Researcher: I have a 94-residue minibinder designed against the [ribosomal protein bS18]-alanine N-acetyltransferase from Nocardioides.

Target sequence: MIRNALAADVDAVVELEDELFGAEAWDADTLLDDLERAGRRFVVFEDDLEVIGYAITMFAGDIADLARIGVHPSRQREGIAAALLDHVVDAAREDGADRMLLEVSAMNPEALAFYDAGDFEQIDTRPRYYKDGSDAIVMRRSLGPSSDWSAP

Starting design: SPEPYEVTADDLEALSRGDEALRLRVREEARAQGIGNFFALYVAIARALAEGASEEELKALLRERRSVLSAREGRAYRQLVRAVKEVFERRRRR

Modelled complex:
């Protein structure tokens, strides 16, 4: 079940952030701000009252940014990330976005394959973007039948 | 930060049986940590368990009332969810 995040979910999402992102993990204050800030969507995937996945998007006019998506390591490869992505894509369309952007580490082939399967395509590279010195791959997905896309 | 509050299946069963000393300790710890809405939920779950509520009825109550909890109450809430599941796991095994 995908639903909007609640304040009580922040503890679970912090734990997932630590497990998934290490030095790049977001803290409780950042997540709570995202829960309350306008122009954000913060959803969780809940199974039997346990939060096992989440996604956070930002909106600015015709562009949505996928700021975060994560799934508990023991529950990966069950289609949960794809369900979260579909949900936030649909929400972005309803908010008037015609494209979605993201950054992903060039050193994360599983995530790159996931986004490629989700109709994202690489449009740019940002050298040494992450704290570990790895590059970010910038990817974009069209969200509409006559989407406008920008070349870098 | 104070010692983390812990919710266990054993404590939930004890509360449901009417352990007054435990109830007072839990209330005092909840006041000290500012998690009073969680304390109210915990007592409601223990009472419903004592009255014979099913696992699904307790999960429905947890689902219904989680929206009033603050971020600082999230850990205790997660522990209570797990305690409810454990109580019924034990009952299914015996």
């Amino acid at each position: 079940m995908i639903r909007n995040a609640l304040a009580a979910d922040v503890d679970a999402v912090v734990e997932l952030e630590d497990e998934l992102f290490g030095a790049e993990a977001w803290d409780a204050d950042t997540l709570l701000d995202d829960l309350e800030r306008a122009g954000r969507r913060f959803v969780v995937f809940e199974d039997d009252l346990e939060v096992i996945g989440y996604a956070i998007t930002m909106f600015a006019g015709d562009i949505a940014d996928l700021a975060r998506i994560g799934v508990h390591p023991s529950r990966q490869r069950e289609g949960i990330a794809a369900a979260l992505l579909d949900h936030v894509v649909d929400a972005a369309r309803e908010d008037g976005a015609d494209r979605m952007l993201l950054e992903v580490s060039a050193m994360n082939p599983e995530a790159l394959a996931f986004y490629d399967a989700g109709d994202f395509e690489q449009i740019d590279t940002r050298p040494r973007y992450y704290k570990d010195g790895s590059d970010a791959i910038v990817m974009r997905r069209s969200l509409g039948p006559s989407s406008d896309w920008s070349a870098p | 930060s104070p010692e983390p509050y812990e919710v266990t299946a054993d404590d939930l069963e004890a509360l449901s049986r009417g352990d007054e000393a435990l109830r007072l300790r839990v209330r005092e710890e909840a006041r000290a940590q500012g998690i009073g809405n969680f304390f109210a939920l915990y007592v409601a779950i223990a009472r419903a368990l004592a009255e014979g509520a099913s696992e699904e009825e307790l999960k429905a109550l947890l689902r219904e009332r989680r929206s009033v909890l603050s971020a600082r109450e999230g850990r205790a809430y997660r522990q209570l969810v797990r305690a409810v599941k454990e109580v019924f796991e034990r009952r299914r095994r015996r």

How does it sit on the target?

Modeller: The structures and binding outcomes here are all computed predictions, not measurements. The binder presents helices 4 and 5 to a largely acidic surface. From helix 4, Lys59 forms a salt bridge with target Asp48, and Arg66 forms one with target Glu46 while lying against the target's Leu6 and like-charged Arg3. From helix 5, Arg75 pairs with target Asp11, Arg78 with Asp11 and Glu15, Arg82 with Glu50, and Lys85 with Asp48 and Glu50. Binder Lys59, Leu62, Arg63 and Val81 surround target Leu49.

Researcher: With that design as the parent, would you keep the A50G, S67G mutant or drop it?

Modeller: Keep it; predicted binding improves, and it becomes the parent. Binder Ser67 in helix 4 rests against target Leu6, which glycine only grazes. Nearby, binder Ala71 shifts from target Ala7 to Val10, so removing the side chain may let this region settle differently. Position 50 in helix 3 has no stable target contact either way, but neither mutation can be credited alone.

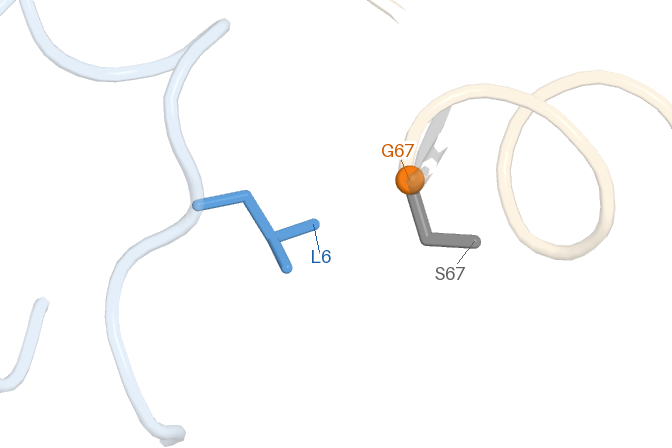
S67G beside target Leu6, with the old side chain in gray, the new residue in orange and the target in blue. Here and below, any dashes link polar atoms that lie close in one sampled model; the text follows the consensus of the predictions, so the two can differ.

Researcher: Is R63Q with R75K a neutral change as far as binding goes?

Modeller: No, it's predicted to be detrimental. Gln63 in binder helix 4 lies against target Leu49 as arginine does. Lys75 in helix 5 only brushes target Asp11, like Arg75 in this parent. Binder Ala71 loses target Val10. Removing a positive charge near an acidic surface may contribute, though the two mutations can't be separated.

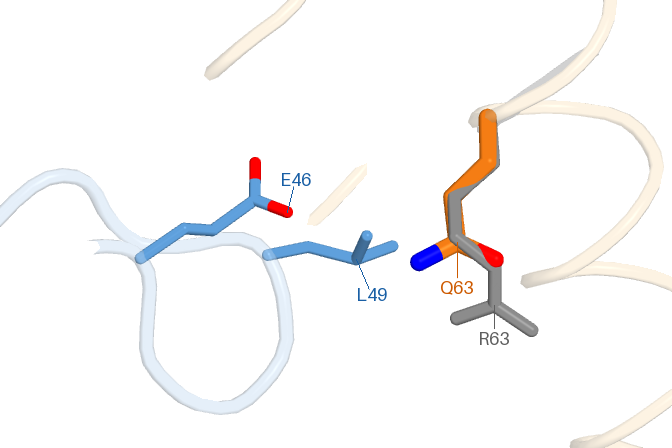
R63Q with target Glu46 and Leu49.

Researcher: Can the R66D, R75Y mutant out-bind the parent?

Modeller: No, it's predicted to fall far short. Aspartate at binder position 66 in helix 4 gives up the salt bridge to target Glu46 and scarcely reaches Arg3, Leu6 and Ala8. Tyr75 stays marginal to target Asp11. Binder Leu69, Ala71 and Arg78 also lose their packing against target Ala8, Val10 and Asp11, respectively. I suspect the charge reversal, although this pair doesn't isolate it.

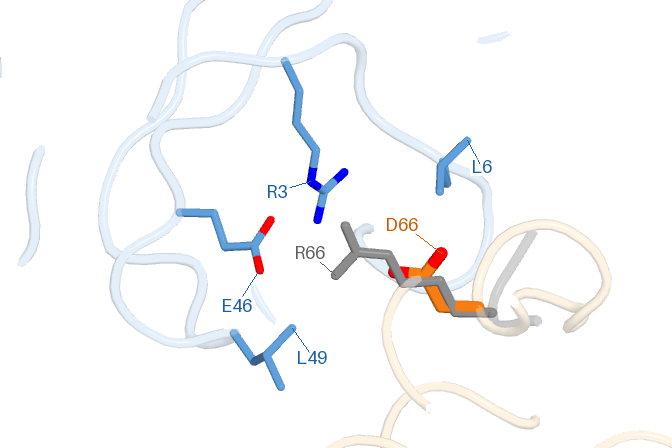
R66D with target Arg3, Leu6, Glu46 and Leu49.

Researcher: Should I prioritize K85Y when choosing which binders to make?

Modeller: No, deprioritize it; predicted binding falls. Binder Lys85 in helix 5 lies against target Asp48, hydrogen-bonds to its backbone, and forms salt bridges with Asp48 and Glu50. Tyrosine keeps the packing and backbone bond and adds another hydrogen bond to Asp48. Being uncharged, it loses both bridges, and the extra bond apparently can't compensate.

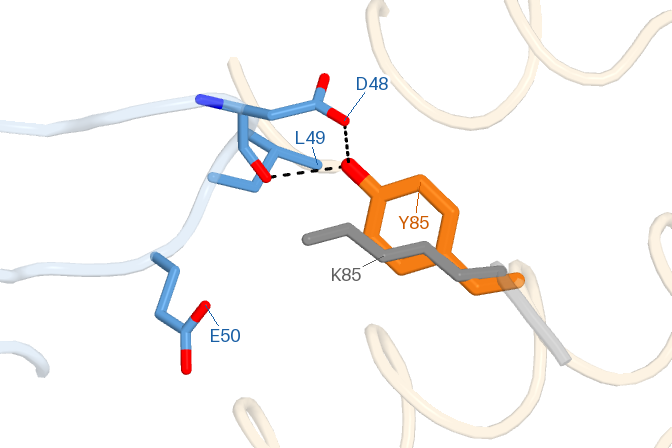
K85Y with target Asp48, Leu49 and Glu50.

Researcher: Would you keep or drop R75S with Y77L?

Modeller: Drop it; modelled binding suffers. Both sit in binder helix 5. Ser75, like the arginine, hardly meets target Asp11, while position 77 trades a faint contact with target Leu49 for one with Ala8. Binder Leu69 loses target Ala8 and binder Ala71 loses target Val10, so the smaller side chains may alter how the helix sits.

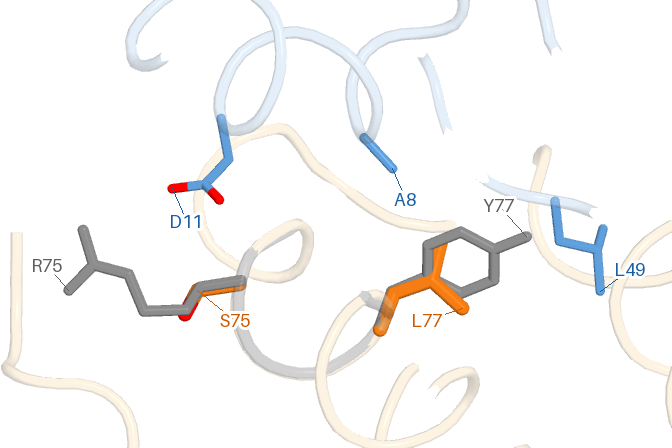
R75S and Y77L with target Ala8, Asp11 and Leu49.

Researcher: Is G74K with R82Y neutral for binding?

Modeller: No, it's predicted to be strongly detrimental. In the parent's helix 5, Gly74 skims target Ala8 and Asp11, and Arg82 lies against target Glu50 in a salt bridge. The mutant can't be placed reliably on the target, so its contacts are unknown. Lysine might crowd the space glycine leaves, and tyrosine can't supply the charge for that bridge; either could matter.

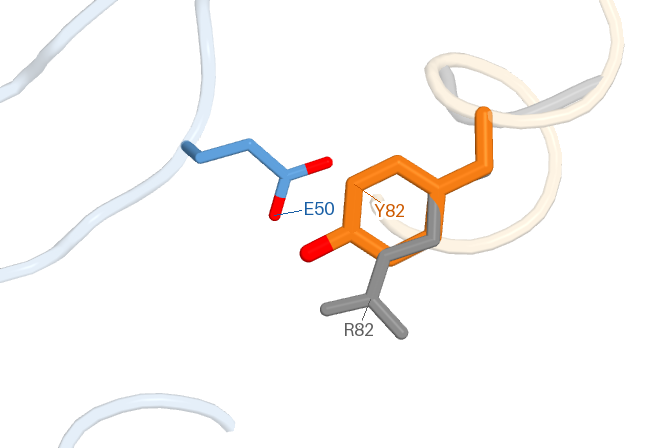
R82Y near target Glu50, with the mutant laid onto the parent's pose.

Researcher: Can R66D combined with R78H out-bind the parent?

Modeller: No, its predicted binding is far weaker. Again there is no trustworthy arrangement to inspect. In the parent, Arg66 pairs with target Glu46, while Arg78 in helix 5 lies over target Asp11 and Ala12 and bridges to Asp11 and Glu15. An aspartate and a short, mostly neutral histidine would probably sustain none of those bridges.

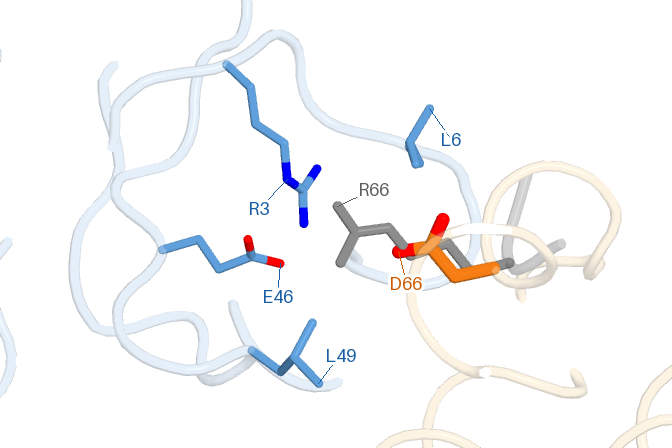
The R66D site, shown with target Arg3, Leu6, Glu46 and Leu49.

Researcher: Should Y77R be a priority to make?

Modeller: No; binding is expected to fall. Tyrosine and arginine at binder position 77 both just graze target Leu49, so the added charge finds no partner. Binder Arg66 gains packing against target Arg3, Ala71 moves from target Val10 to Ala7, and Leu69 loses target Ala8. Both mutants that replace Tyr77 lose that last contact, suggesting the ring may support the fit indirectly.

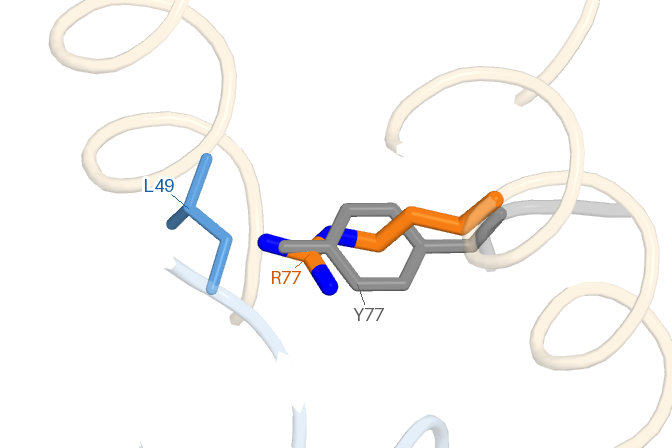
Y77R with target Leu49.

Researcher: Would you keep the K85R mutant or drop it?

Modeller: Drop it; predicted binding suffers. Binder Arg85 retains the salt bridges to target Asp48 and Glu50 and the backbone hydrogen bond, but no longer packs against Asp48. Binder Ala71 gains target Ala7. Since tyrosine keeps the packing without the charge, and arginine the reverse, I infer that lysine suits this site by providing both.

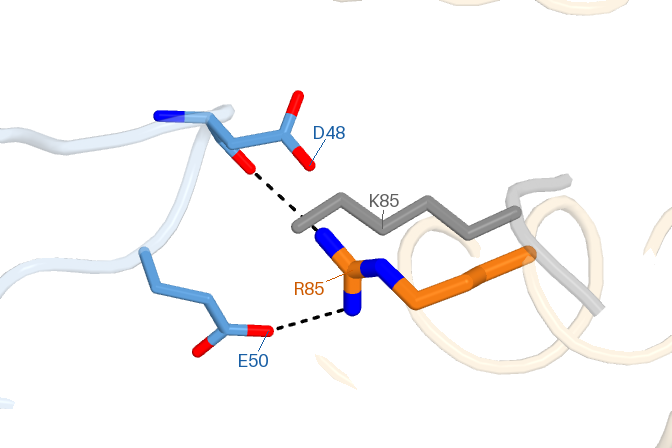
K85R with target Asp48 and Glu50.

Researcher: Is R66E a neutral change?

Modeller: No, the computed loss in binding is large. Binder Glu66 forms a salt bridge with target Arg3 and rests against Leu6 and Ala8, but it loses the bridge to target Glu46 and approaches the negative Asp9. Binder Arg63 takes over the pairing with Glu46, and Ala71 moves from target Val10 to Ala7. This single mutation shows that position 66 matters in itself. The surrounding acids probably favor a positive side chain despite target Arg3, which also fits both R66D mutants.

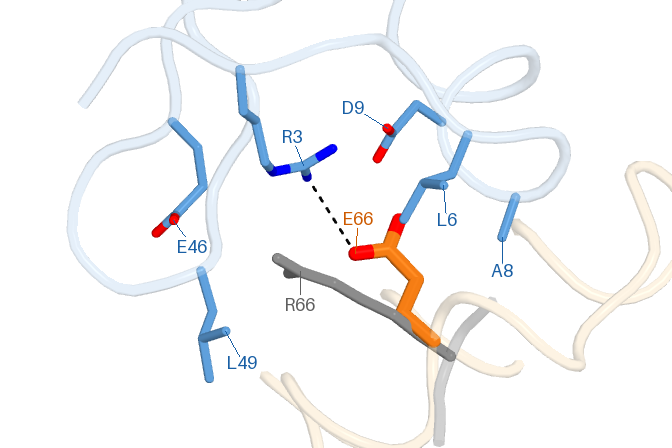
R66E with target Arg3, Leu6, Ala8, Asp9, Glu46 and Leu49.

Researcher: Can the V26A, N37A mutant out-bind the parent?

Modeller: Yes, it's predicted to, and it becomes the new parent. Binder positions 26 in helix 2 and 37 in helix 3 have no lasting target contact before or after. Binder Ala71 moves from target Val10 to Ala7, but that also happens in weaker mutants, so the contacts don't explain the gain.

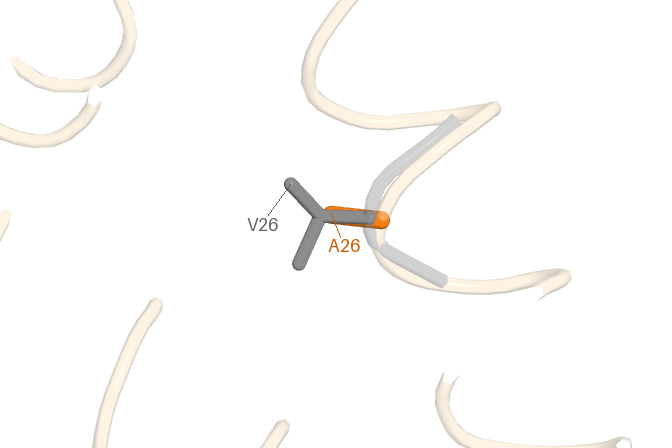
V26A, with no target residue close enough to draw.

Researcher: Should I prioritize A40E?

Modeller: Yes; predicted binding rises, and this mutant is now the parent. Neither alanine nor glutamate at position 40 in binder helix 3 steadily contacts the target. Elsewhere, binder Arg75 regains the salt bridge to target Asp11 seen in the starting design. That may account for the benefit, though how Glu40 would encourage it is unclear.

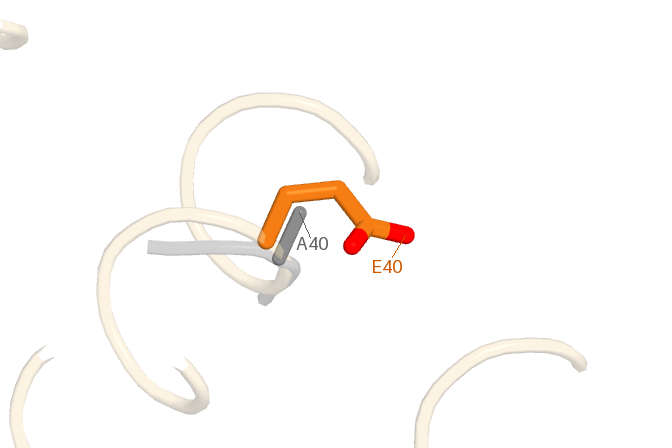
A40E, with no target residue near enough to show.

Researcher: Would you keep E89A or drop it?

Modeller: Either way; predicted binding is about the same, so the parent stays. Position 89 is in binder helix 5, but neither glutamate nor alanine there engages the target. Removing a negative charge seems to offer little when it lies outside the interface.

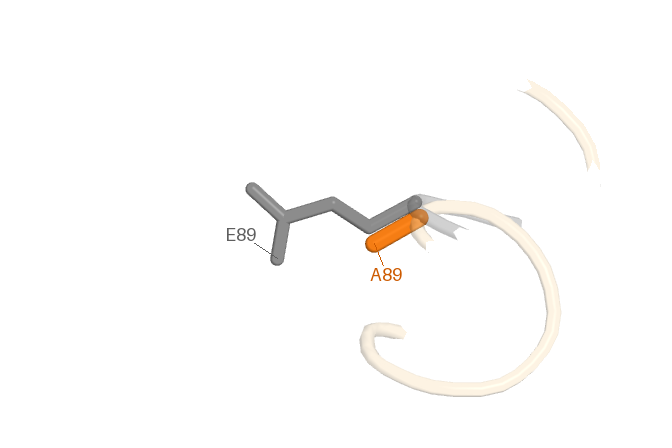
E89A, with no target residue within drawing range.

Researcher: Is I45V with E73A neutral as far as binding goes?

Modeller: No, it's predicted to be detrimental. Binder positions 45 in helix 3 and 73 in helix 5 make no persistent target contact in either form, so the interface offers no explanation. Trimming these side chains might disturb the binder's own structure.

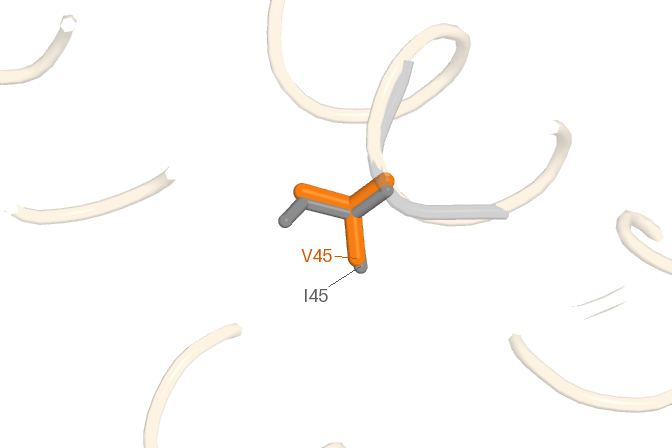
I45V, with no target residue close enough to appear.

Researcher: Can S16A with R27K out-bind the parent?

Modeller: No, it's expected to fall short. Binder positions 16 in helix 1 and 27 in helix 2 lack stable target contacts with either the old or the new side chains. The contacts leave this loss unexplained.

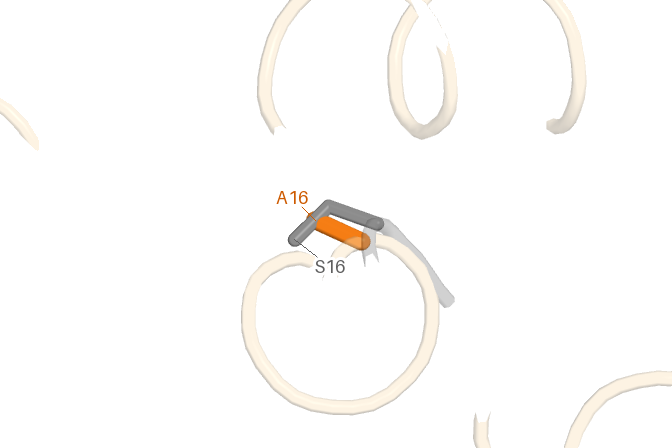
S16A, with no target residue near enough to draw.

Researcher: Which design comes out best overall?

Modeller: The one carrying V26A, N37A, A40E, A50G and S67G. It is predicted to bind far better than the start, with a confidently modelled interface.

Final design: SPEPYEVTADDLEALSRGDEALRLRAREEARAQGIGAFFELYVAIARALGEGASEEELKALLRERRGVLSAREGRAYRQLVRAVKEVFERRRRR

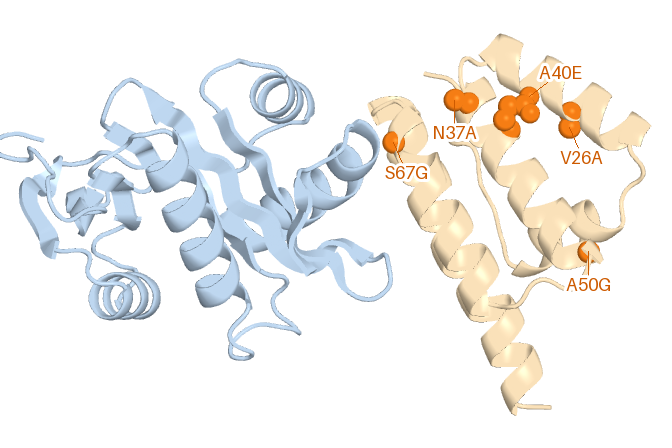
The final complex, with the target pale blue, the binder pale orange and the side chains that differ from the start as orange spheres.

Researcher: What does this target want from a binder?

Modeller: The predictions favor long, positive side chains on helices 4 and 5, matched to the target's acids. Binder Lys59 meets target Asp48, Arg66 meets Glu46, Arg75 meets Asp11, Arg78 meets Asp11 and Glu15, Arg82 meets Glu50, and Lys85 meets Asp48 and Glu50. Single mutations support arginine at 66 and lysine at 85 most directly; the others rest on contacts or paired mutations.

They also favor nonpolar packing around those bridges. In the final design, binder Leu62 and Val81 join Lys59 and Arg63 around target Leu49, the binder's loop residue Leu69 covers target Ala8, and little Ala71 fits against target Ala7, Val10 and Leu32. The improving mutations lie at the edge of this interface or outside it, so such positions deserve attention too.

The predictions argue against an acid at binder position 66, against replacing Tyr77, and against the paired mutations that remove Arg78 or Arg82. Preserving charge alone is no guarantee: at position 85, they favor lysine even over arginine.